# Tuning a minibinder against a bacterial response regulator

The target is a DNA-binding response regulator from Gammaproteobacteria.

Target sequence: MVKARILIIEDDLEISRLTAMYLEAENYETKIVNDGLLAIDTIKRYQPDLIILDLMLPGLDGIEICKQSRCFYFSPILVLTACADDMSEVSLLKLGADDYLTKPIHGSAH

Starting minibinder: MLSQEEYRKLRKELYKVYYDFLKKLEPSESEYEIFLGIKVVWALAVRPGADPEENLDELKEQQKEVARKLGNASDEAVDEAFDKMRELYKKYQ

Computed backbone of the complex, before any changes:
């Protein structure tokens, strides 16, 4: 039925809902966590096939979420960043992330 | 099957194929949507424990579907990228 289960960890409601909308249109199941403090428990309960993770979250730091999740979660993590210049292969490896996406900044979604 | 070291080398080469594929794409109005779709398919295709024979065919077809929505990517470009992926998997067998 669904292609995969994807967890979206992003506090910005517009970005998280847009991301979920795009993925659900491609027949993925999605779940959104807007509060970084709920991220680790939700990863454990939802058991997603892939995580999309904003590094800039209020509360528990997205970098910390990535590092903590890698103690038990080994499926892909794609990080959302406001600036692609911060994302190098070395930075992704140190985080335990697999790749990155540049967040849409304004109504551009470009 | 693969040791941790072998998988790390394979993953690095797989991501190079992927990055070269992305360079062939032209920007579109919905750049975030398209790259989101492409990167999710790719990440699932190369995840640890993926069965190369079963998963690659399905994900190639899913990738073609997403690439067609770009309006400027072809099935041939996706086929070329996946052919390179298959050759990389064979190299590490």
């Amino acid at each position: 039925m669904v292609k995969a289960r994807i967890l979206i960890i992003e506090d910005d409601l517009e970005i998280s809902r847009l991301t979920a909308m795009y993925l659900e249109a491609e027949n993925y199941e999605t779940k959104i966590v807007n509060d970084g403090l709920l991220a680790i428990d939700t990863i454990k309960r939802y058991q997603p096939d892939l995580i999309i993770l904003d590094l800039m979250l209020p509360g528990l730091d997205g970098i910390e979420i990535c590092k903590q999740s890698r103690c038990f979660y080994f499926s892909p993590i794609l990080v959302l960043t406001a600036c692609a210049d911060d994302m190098s292969e070395v930075s992704l490896l140190k985080l335990g992330a697999d790749d990155y996406l540049t967040k849409p900044i304004h109504g551009s979604a470009h | 099957m693969l040791s941790q070291e072998e998988y790390r080398k394979l993953r690095k080469e797989l991501y190079k194929v992927y990055y070269d594929f992305l360079k062939k794409l032209e920007p579109s109005e919905s750049e975030y949507e398209i790259f989101l779709g492409i990167k999710v398919v790719w990440a699932l295709a190369v995840r640890p424990g993926a069965d190369p024979e079963e998963n690659l065919d399905e994900l190639k077809e899913q990738q073609k579907e997403v690439a067609r929505k770009l309006g400027n990517a072809s099935d041939e470009a996706v086929d070329e990228a996946f052919d390179k992926m298959r050759e990389l998997y064979k190299k590490y067998q």

All structures and changes in binding described here were computed, and none was measured.

## Binder helix 2 and its flanks

Trial 1 made the binder substitutions E29K/A43L. The loop residue E29 had no stable contact, and A43, in helix 2, rested against target P76. Predicted binding was improved, and this design became the baseline. K29 formed a salt bridge with target E26, as binder K69 lost its own, while L43 reached target L50, P76, L78 and D99. Complementary charge and a better-filled hydrophobic patch could each have helped.

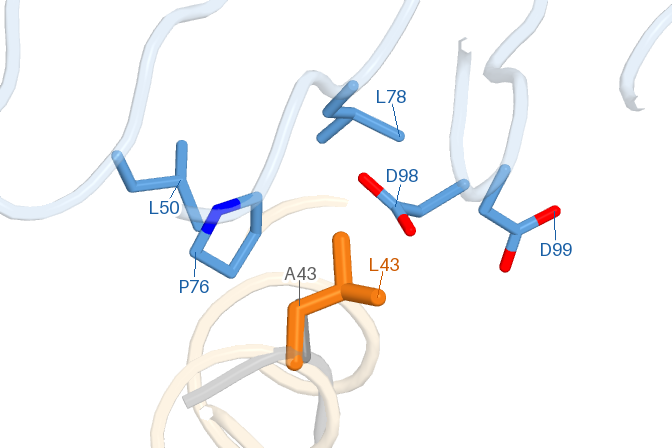
A43L, with the old side chain in gray, the new one in orange, and target L50, P76, L78, D98 and D99 in blue. Only one of the repeated predictions is pictured each time, with dashes for its possible hydrogen bonds; only those that persist from model to model count as bonds in the text.

Trial 2 tested Q4E/L36H. Q4, in helix 1, grazed target L93, whereas L36, in helix 2, lay against target T19, Y22, L23 and L101. Computed binding went down sharply. E4 made no lasting contact, H36 traded target Y22 for I52, and the K29 salt bridge disappeared. A polar ring probably suited this largely nonpolar site poorly, although Q4E may have contributed.

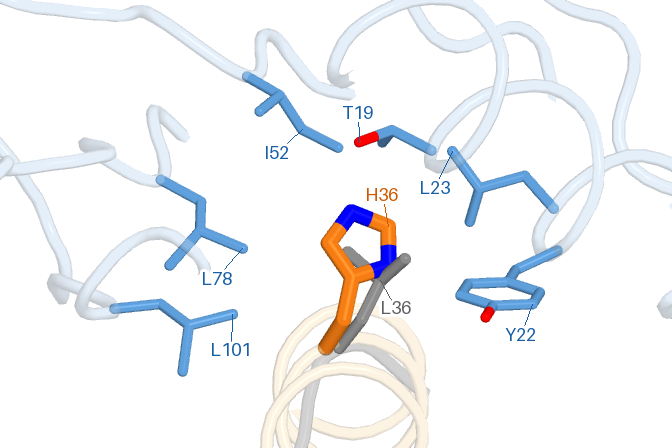
L36H among target T19, Y22, L23, I52, L78 and L101.

Trial 3 introduced E33L in helix 2, where the glutamate leaned on target Y22. The design ranked far lower. L33 touched target L18, T19 and Y22, but the binder shifted, and its R11 and Y15 lost hydrogen bonds to target D98 and D99, although R11 gained a salt bridge. The extra hydrophobic contact may have come at the expense of the overall fit.

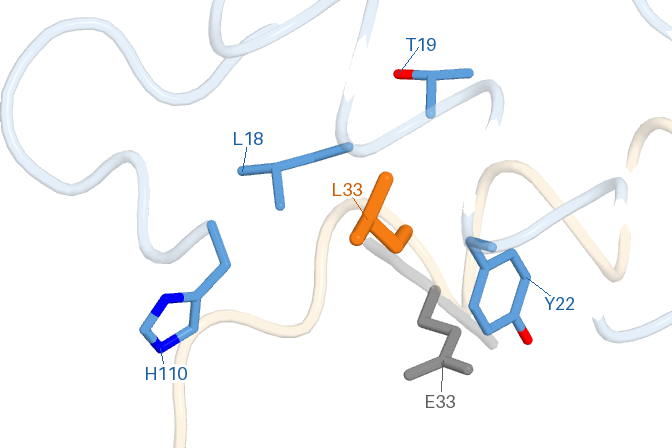
E33L beside target L18, T19, Y22 and H110.

Trial 4 combined R11E/R47K. R11, in helix 1, formed a salt bridge with target E89 and a hydrogen bond to the backbone of target D98; the loop residue R47 lay on target P76. The pair underperformed in silico. E11 sat near the like charge of target D99, and K47 had no stable partner, so repulsion and lost packing were both plausible causes.

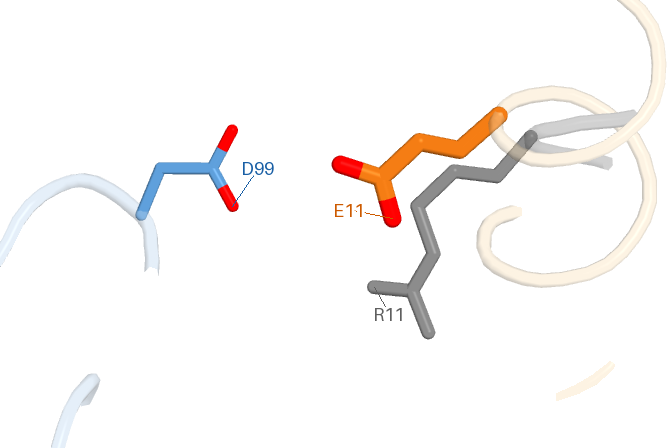
R11E near target D99, with the old binder laid onto the new pose.

In trial 5, Y32M/K39H changed two helix 2 residues. Y32 hydrogen-bonded to target T19 and touched Y22, L101, K103 and P104. K39 lay against target L78 and D99, with a salt bridge to D99 and a hydrogen bond to the Y100 backbone. Predicted binding was greatly reduced. In a shifted pose, M32 touched only target L80, L101 and P104, while H39 kept L78 but offered D99 just a hydrogen bond. Losing either the aromatic ring or the long, charged side chain could have been responsible.

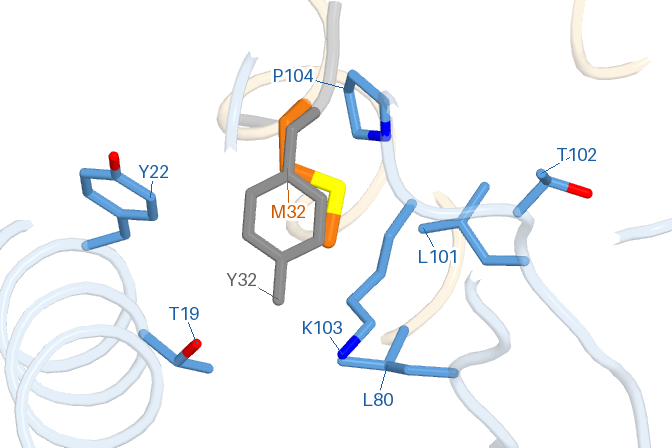
Y32M with target T19, Y22, L80 and L101 through P104.

## The edges of helix 2 and the surrounding helices

Trial 6 made the single substitution F35L at a helix 2 position that only brushed target L101. It outperformed the baseline in silico and replaced it. L35 now packed against target L101, suggesting that the branched side chain fitted this neighbor better than a flat ring did.

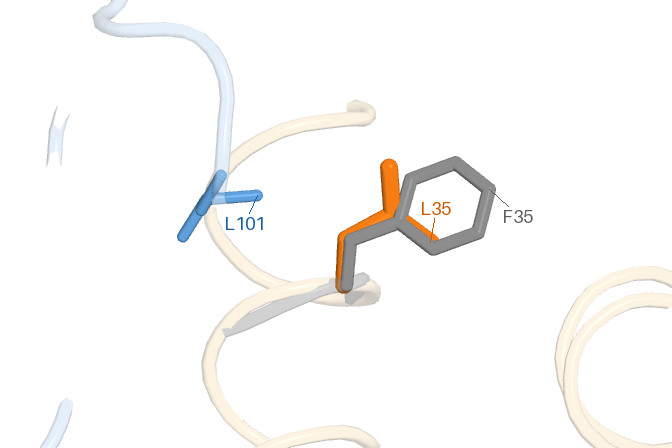
F35L next to target L101.

Trial 7 applied E33L to the new baseline, in which E33 still rested on target Y22. Computed binding went down. L33 kept that contact, but the binder moved, and its Y32 and L36 both lost hold of the same tyrosine. As in trial 3, leucine here seemed to unsettle the way the binder docked.

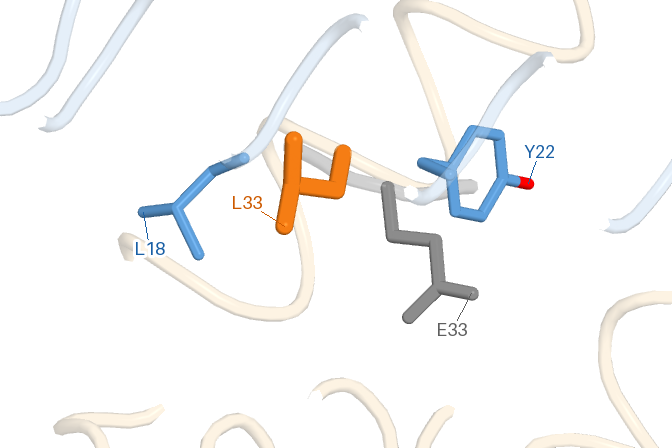
E33L with target L18 and Y22.

Trial 8 paired V41A/A77V. V41, in helix 2, skimmed target Y28, and A77, in helix 4, had no stable target contact. This design ranked lower. Little changed at either position, yet binder R11 and Y15 lost their interactions with target D99. The local contacts did not explain the result.

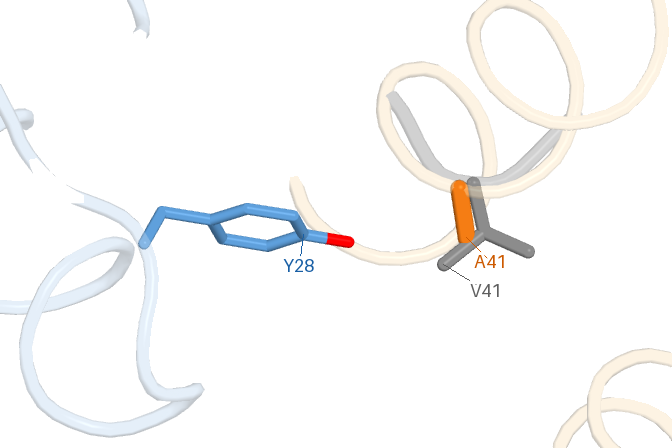
V41A near target Y28.

Trial 9 tried Y18R/E33L. Y18, in helix 1, had no persistent contact in the baseline, while E33 touched target Y22. Predicted binding was markedly reduced. R18 gained a salt bridge to target D99 and a hydrogen bond to the D98 backbone, and L33 stayed on target Y22. However, the pose shifted, and binder R11, Y15 and Y32 lost polar interactions. The shift echoed both earlier E33L designs, though Y18R may have played a part.

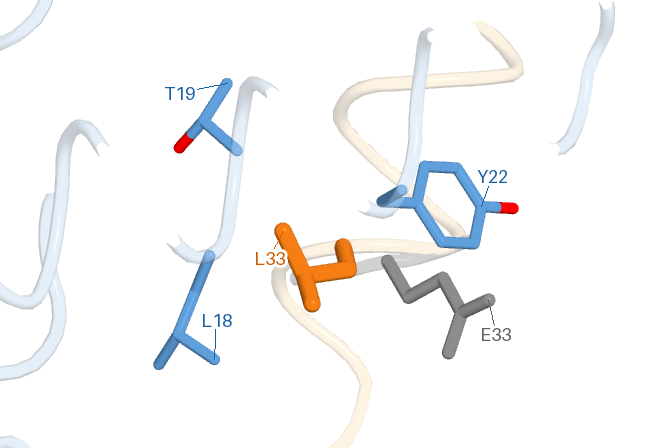
E33L alongside target L18, T19 and Y22.

Trial 10 made W42M/A77V, in helices 2 and 4, where neither residue had a stable target contact. The design ranked far higher and became the baseline. Neither new side chain engaged the target either. Binder K39 gained packing against target D99, while R11 lost its interactions with target D98 and D99, which hardly accounted for the gain. A change in the binder's internal packing was one possibility. A77V had also appeared in trial 8, but neither substitution was tested alone.

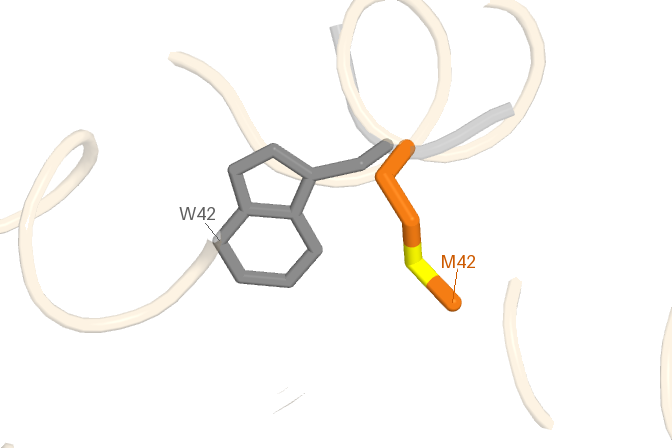
W42M, with no target residue close enough to be drawn.

## Around target D98 and D99

Trial 11 tested R11H/K39E. R11 by now only grazed target D98, whereas K39 touched target L78 and kept its salt bridge to D99 and hydrogen bond to the Y100 backbone. Computed binding fell steeply. H11 scarcely reached target D99. E39 retained the packing but lost both polar interactions and put a negative charge beside that aspartate. Charge reversal was the likelier cause, though it was not isolated.

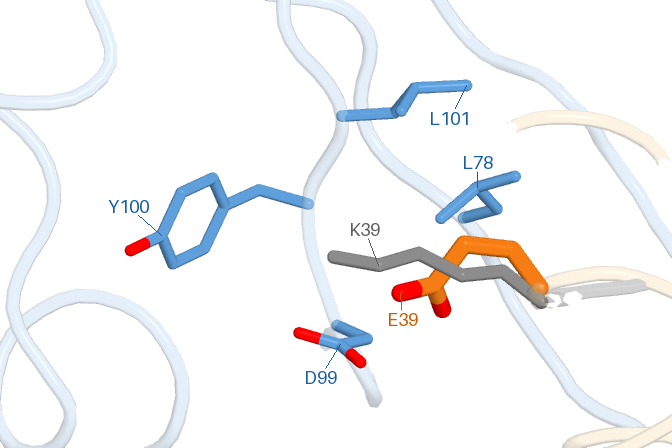
K39E with target L78, D99, Y100 and L101.

Trial 12 introduced L43R, replacing the leucine that touched target L50, P76, L78 and D99. It underperformed by a wide margin in silico. R43 kept target P76 and hydrogen-bonded to the D98 backbone, but left L50, L78 and D99. One new hydrogen bond apparently could not make up for vacating the hydrophobic patch.

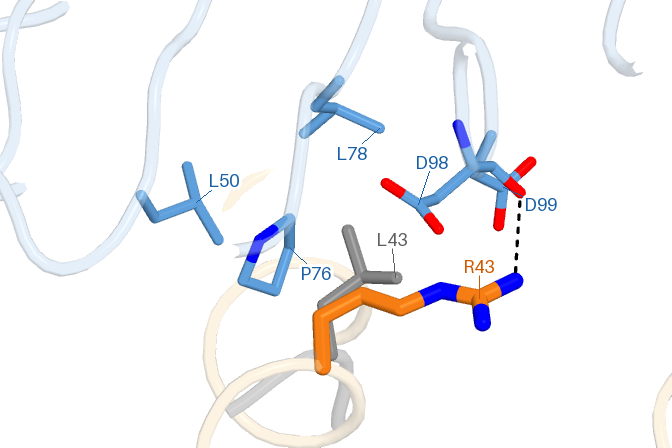
L43R among target L50, P76, L78, D98 and D99.

## The hydrophobic face of helix 2

Trial 13 combined Y32F/L36I. Y32 hydrogen-bonded to target T19 and lay against Y22, L101 and P104; L36 touched target T19, Y22, L23 and L101. Predicted binding was essentially unchanged, and the baseline was kept. F32 preserved the ring's packing without the hydrogen bond, and I36 exchanged target L23 for I52. Unless the two effects canceled, nonpolar size and shape mattered more here than the tyrosine hydroxyl.

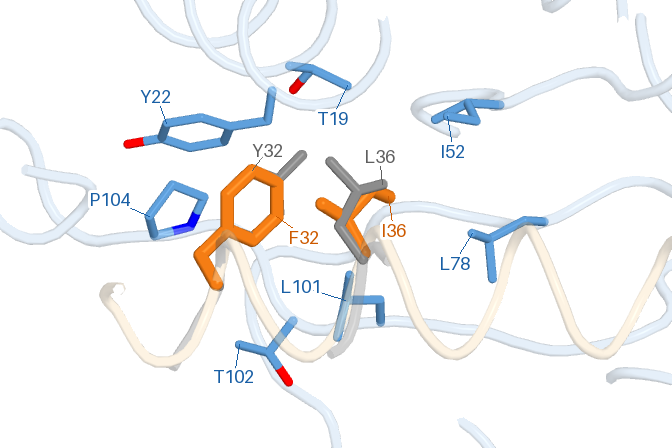
Y32F/L36I with target T19, Y22, I52, L78, L101, T102 and P104.

In trial 14, L44Y replaced a helix 2 leucine that sat against target Y28, D49 and L50. The variant ranked lower. Y44 kept target D49 and reached A4, but lost Y28 and L50. The larger, rigid ring probably could not settle into the leucine's space.

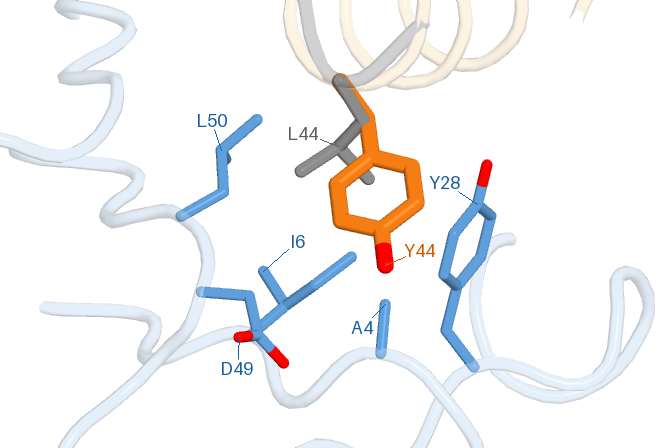
L44Y near target A4, I6, Y28, D49 and L50.

Trial 15 made R11P/L36G. R11 had only a glancing contact with target D98, while L36 was surrounded by target T19, Y22, L23 and L101. Computed binding went down drastically. No reliable pose emerged, so new contacts could not be assigned. Proline and glycine both tend to destabilize helices, and glycine also removed a central hydrophobic side chain; either substitution could have been damaging.

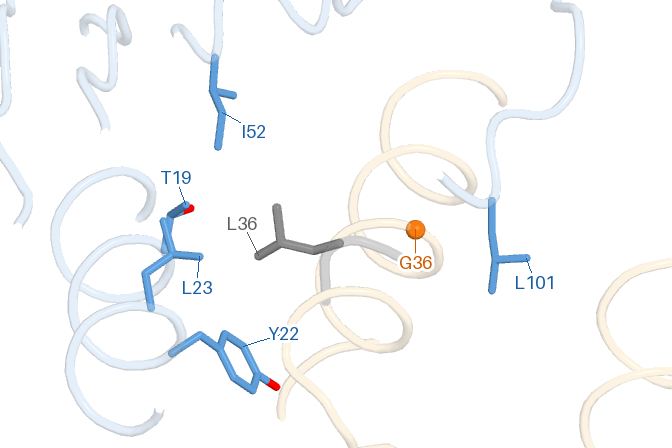
L36G with target T19, Y22, L23, I52 and L101.

Trial 16 tested L36Y alone, at the same site between target T19, Y22, L23 and L101. Predicted binding was strongly reduced. Y36 reached target I52, L78 and L80 but gave up Y22 and L23, and binder Y32 lost its hydrogen bond to target T19. Taken with the histidine, isoleucine and glycine designs, this suggested a site suited to a medium-sized aliphatic side chain.

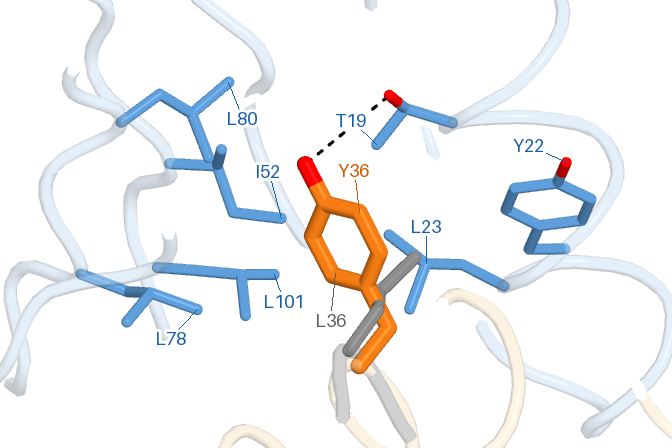
L36Y among target T19, Y22, L23, I52, L78, L80 and L101.

Trial 17 paired V40A/L43W. V40 touched target L23, Y28 and L50, and L43 touched target L50, P76, L78 and D99. The design ranked much lower. A40 retained only target Y28. W43 gained target D98 and a hydrogen bond to D99 but lost L50, and binder L35, K39 and R47 each lost a packing contact. A gap at position 40, excess bulk at 43, or both may have spoiled the fit.

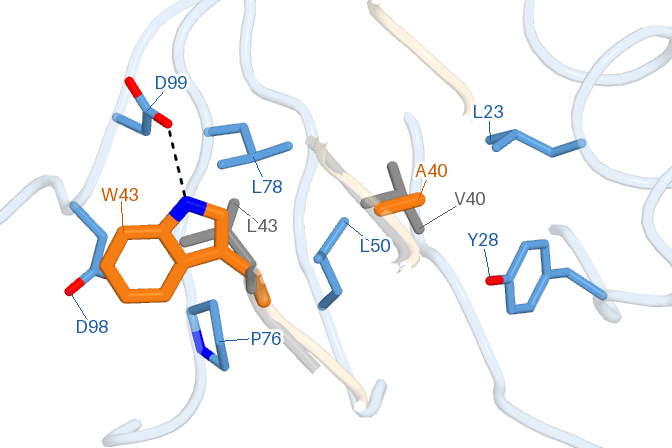
V40A/L43W with target L23, Y28, L50, P76, L78, D98 and D99.

## What this target wants from a binder

The best design came from trial 10 and carried E29K/F35L/W42M/A43L/A77V. It ranked far higher than the starting minibinder, and its interface was predicted with confidence.

Final sequence: MLSQEEYRKLRKELYKVYYDFLKKLEPSKSEYEILLGIKVVMLLAVRPGADPEENLDELKEQQKEVARKLGNASDEVVDEAFDKMRELYKKYQ

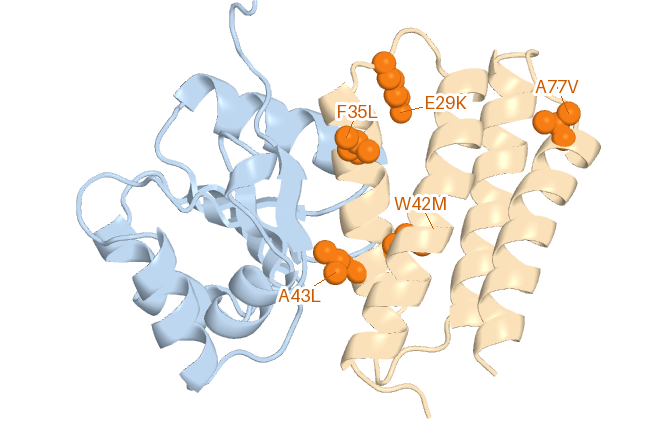
The whole final complex, with the target in pale blue, the binder in pale orange, and side chains that differ from the start as orange spheres.

The predictions favor a binder helix that lays medium-sized aliphatic side chains across target L23, Y28, L50, P76, L78 and L101: leucine at binder positions 35, 43 and 44, leucine or isoleucine at 36, and valine at 40. Binder position 32 appears to suit an aromatic ring against target Y22, L101 and P104, with the hydroxyl optional.

Around that core, the predictions favor positive charge facing the target's acidic residues. Binder K39 pairs with target D99 and the Y100 backbone, K29 with target E26, and R8 and K12 with target E89. Binder Y15 adds a hydrogen bond to target D99, and E33 is preferred to leucine beside target Y22. Binder M42 and V77 are worth keeping together, although their contacts do not explain the computed gain.

The predictions argue against negative charge near target D99, bulky rings or charged groups in the leucine sites, and helix-breaking or undersized residues along the interface. New contacts often accompanied lower predicted binding when existing ones were displaced, so each substitution is best judged by the fit of the whole interface.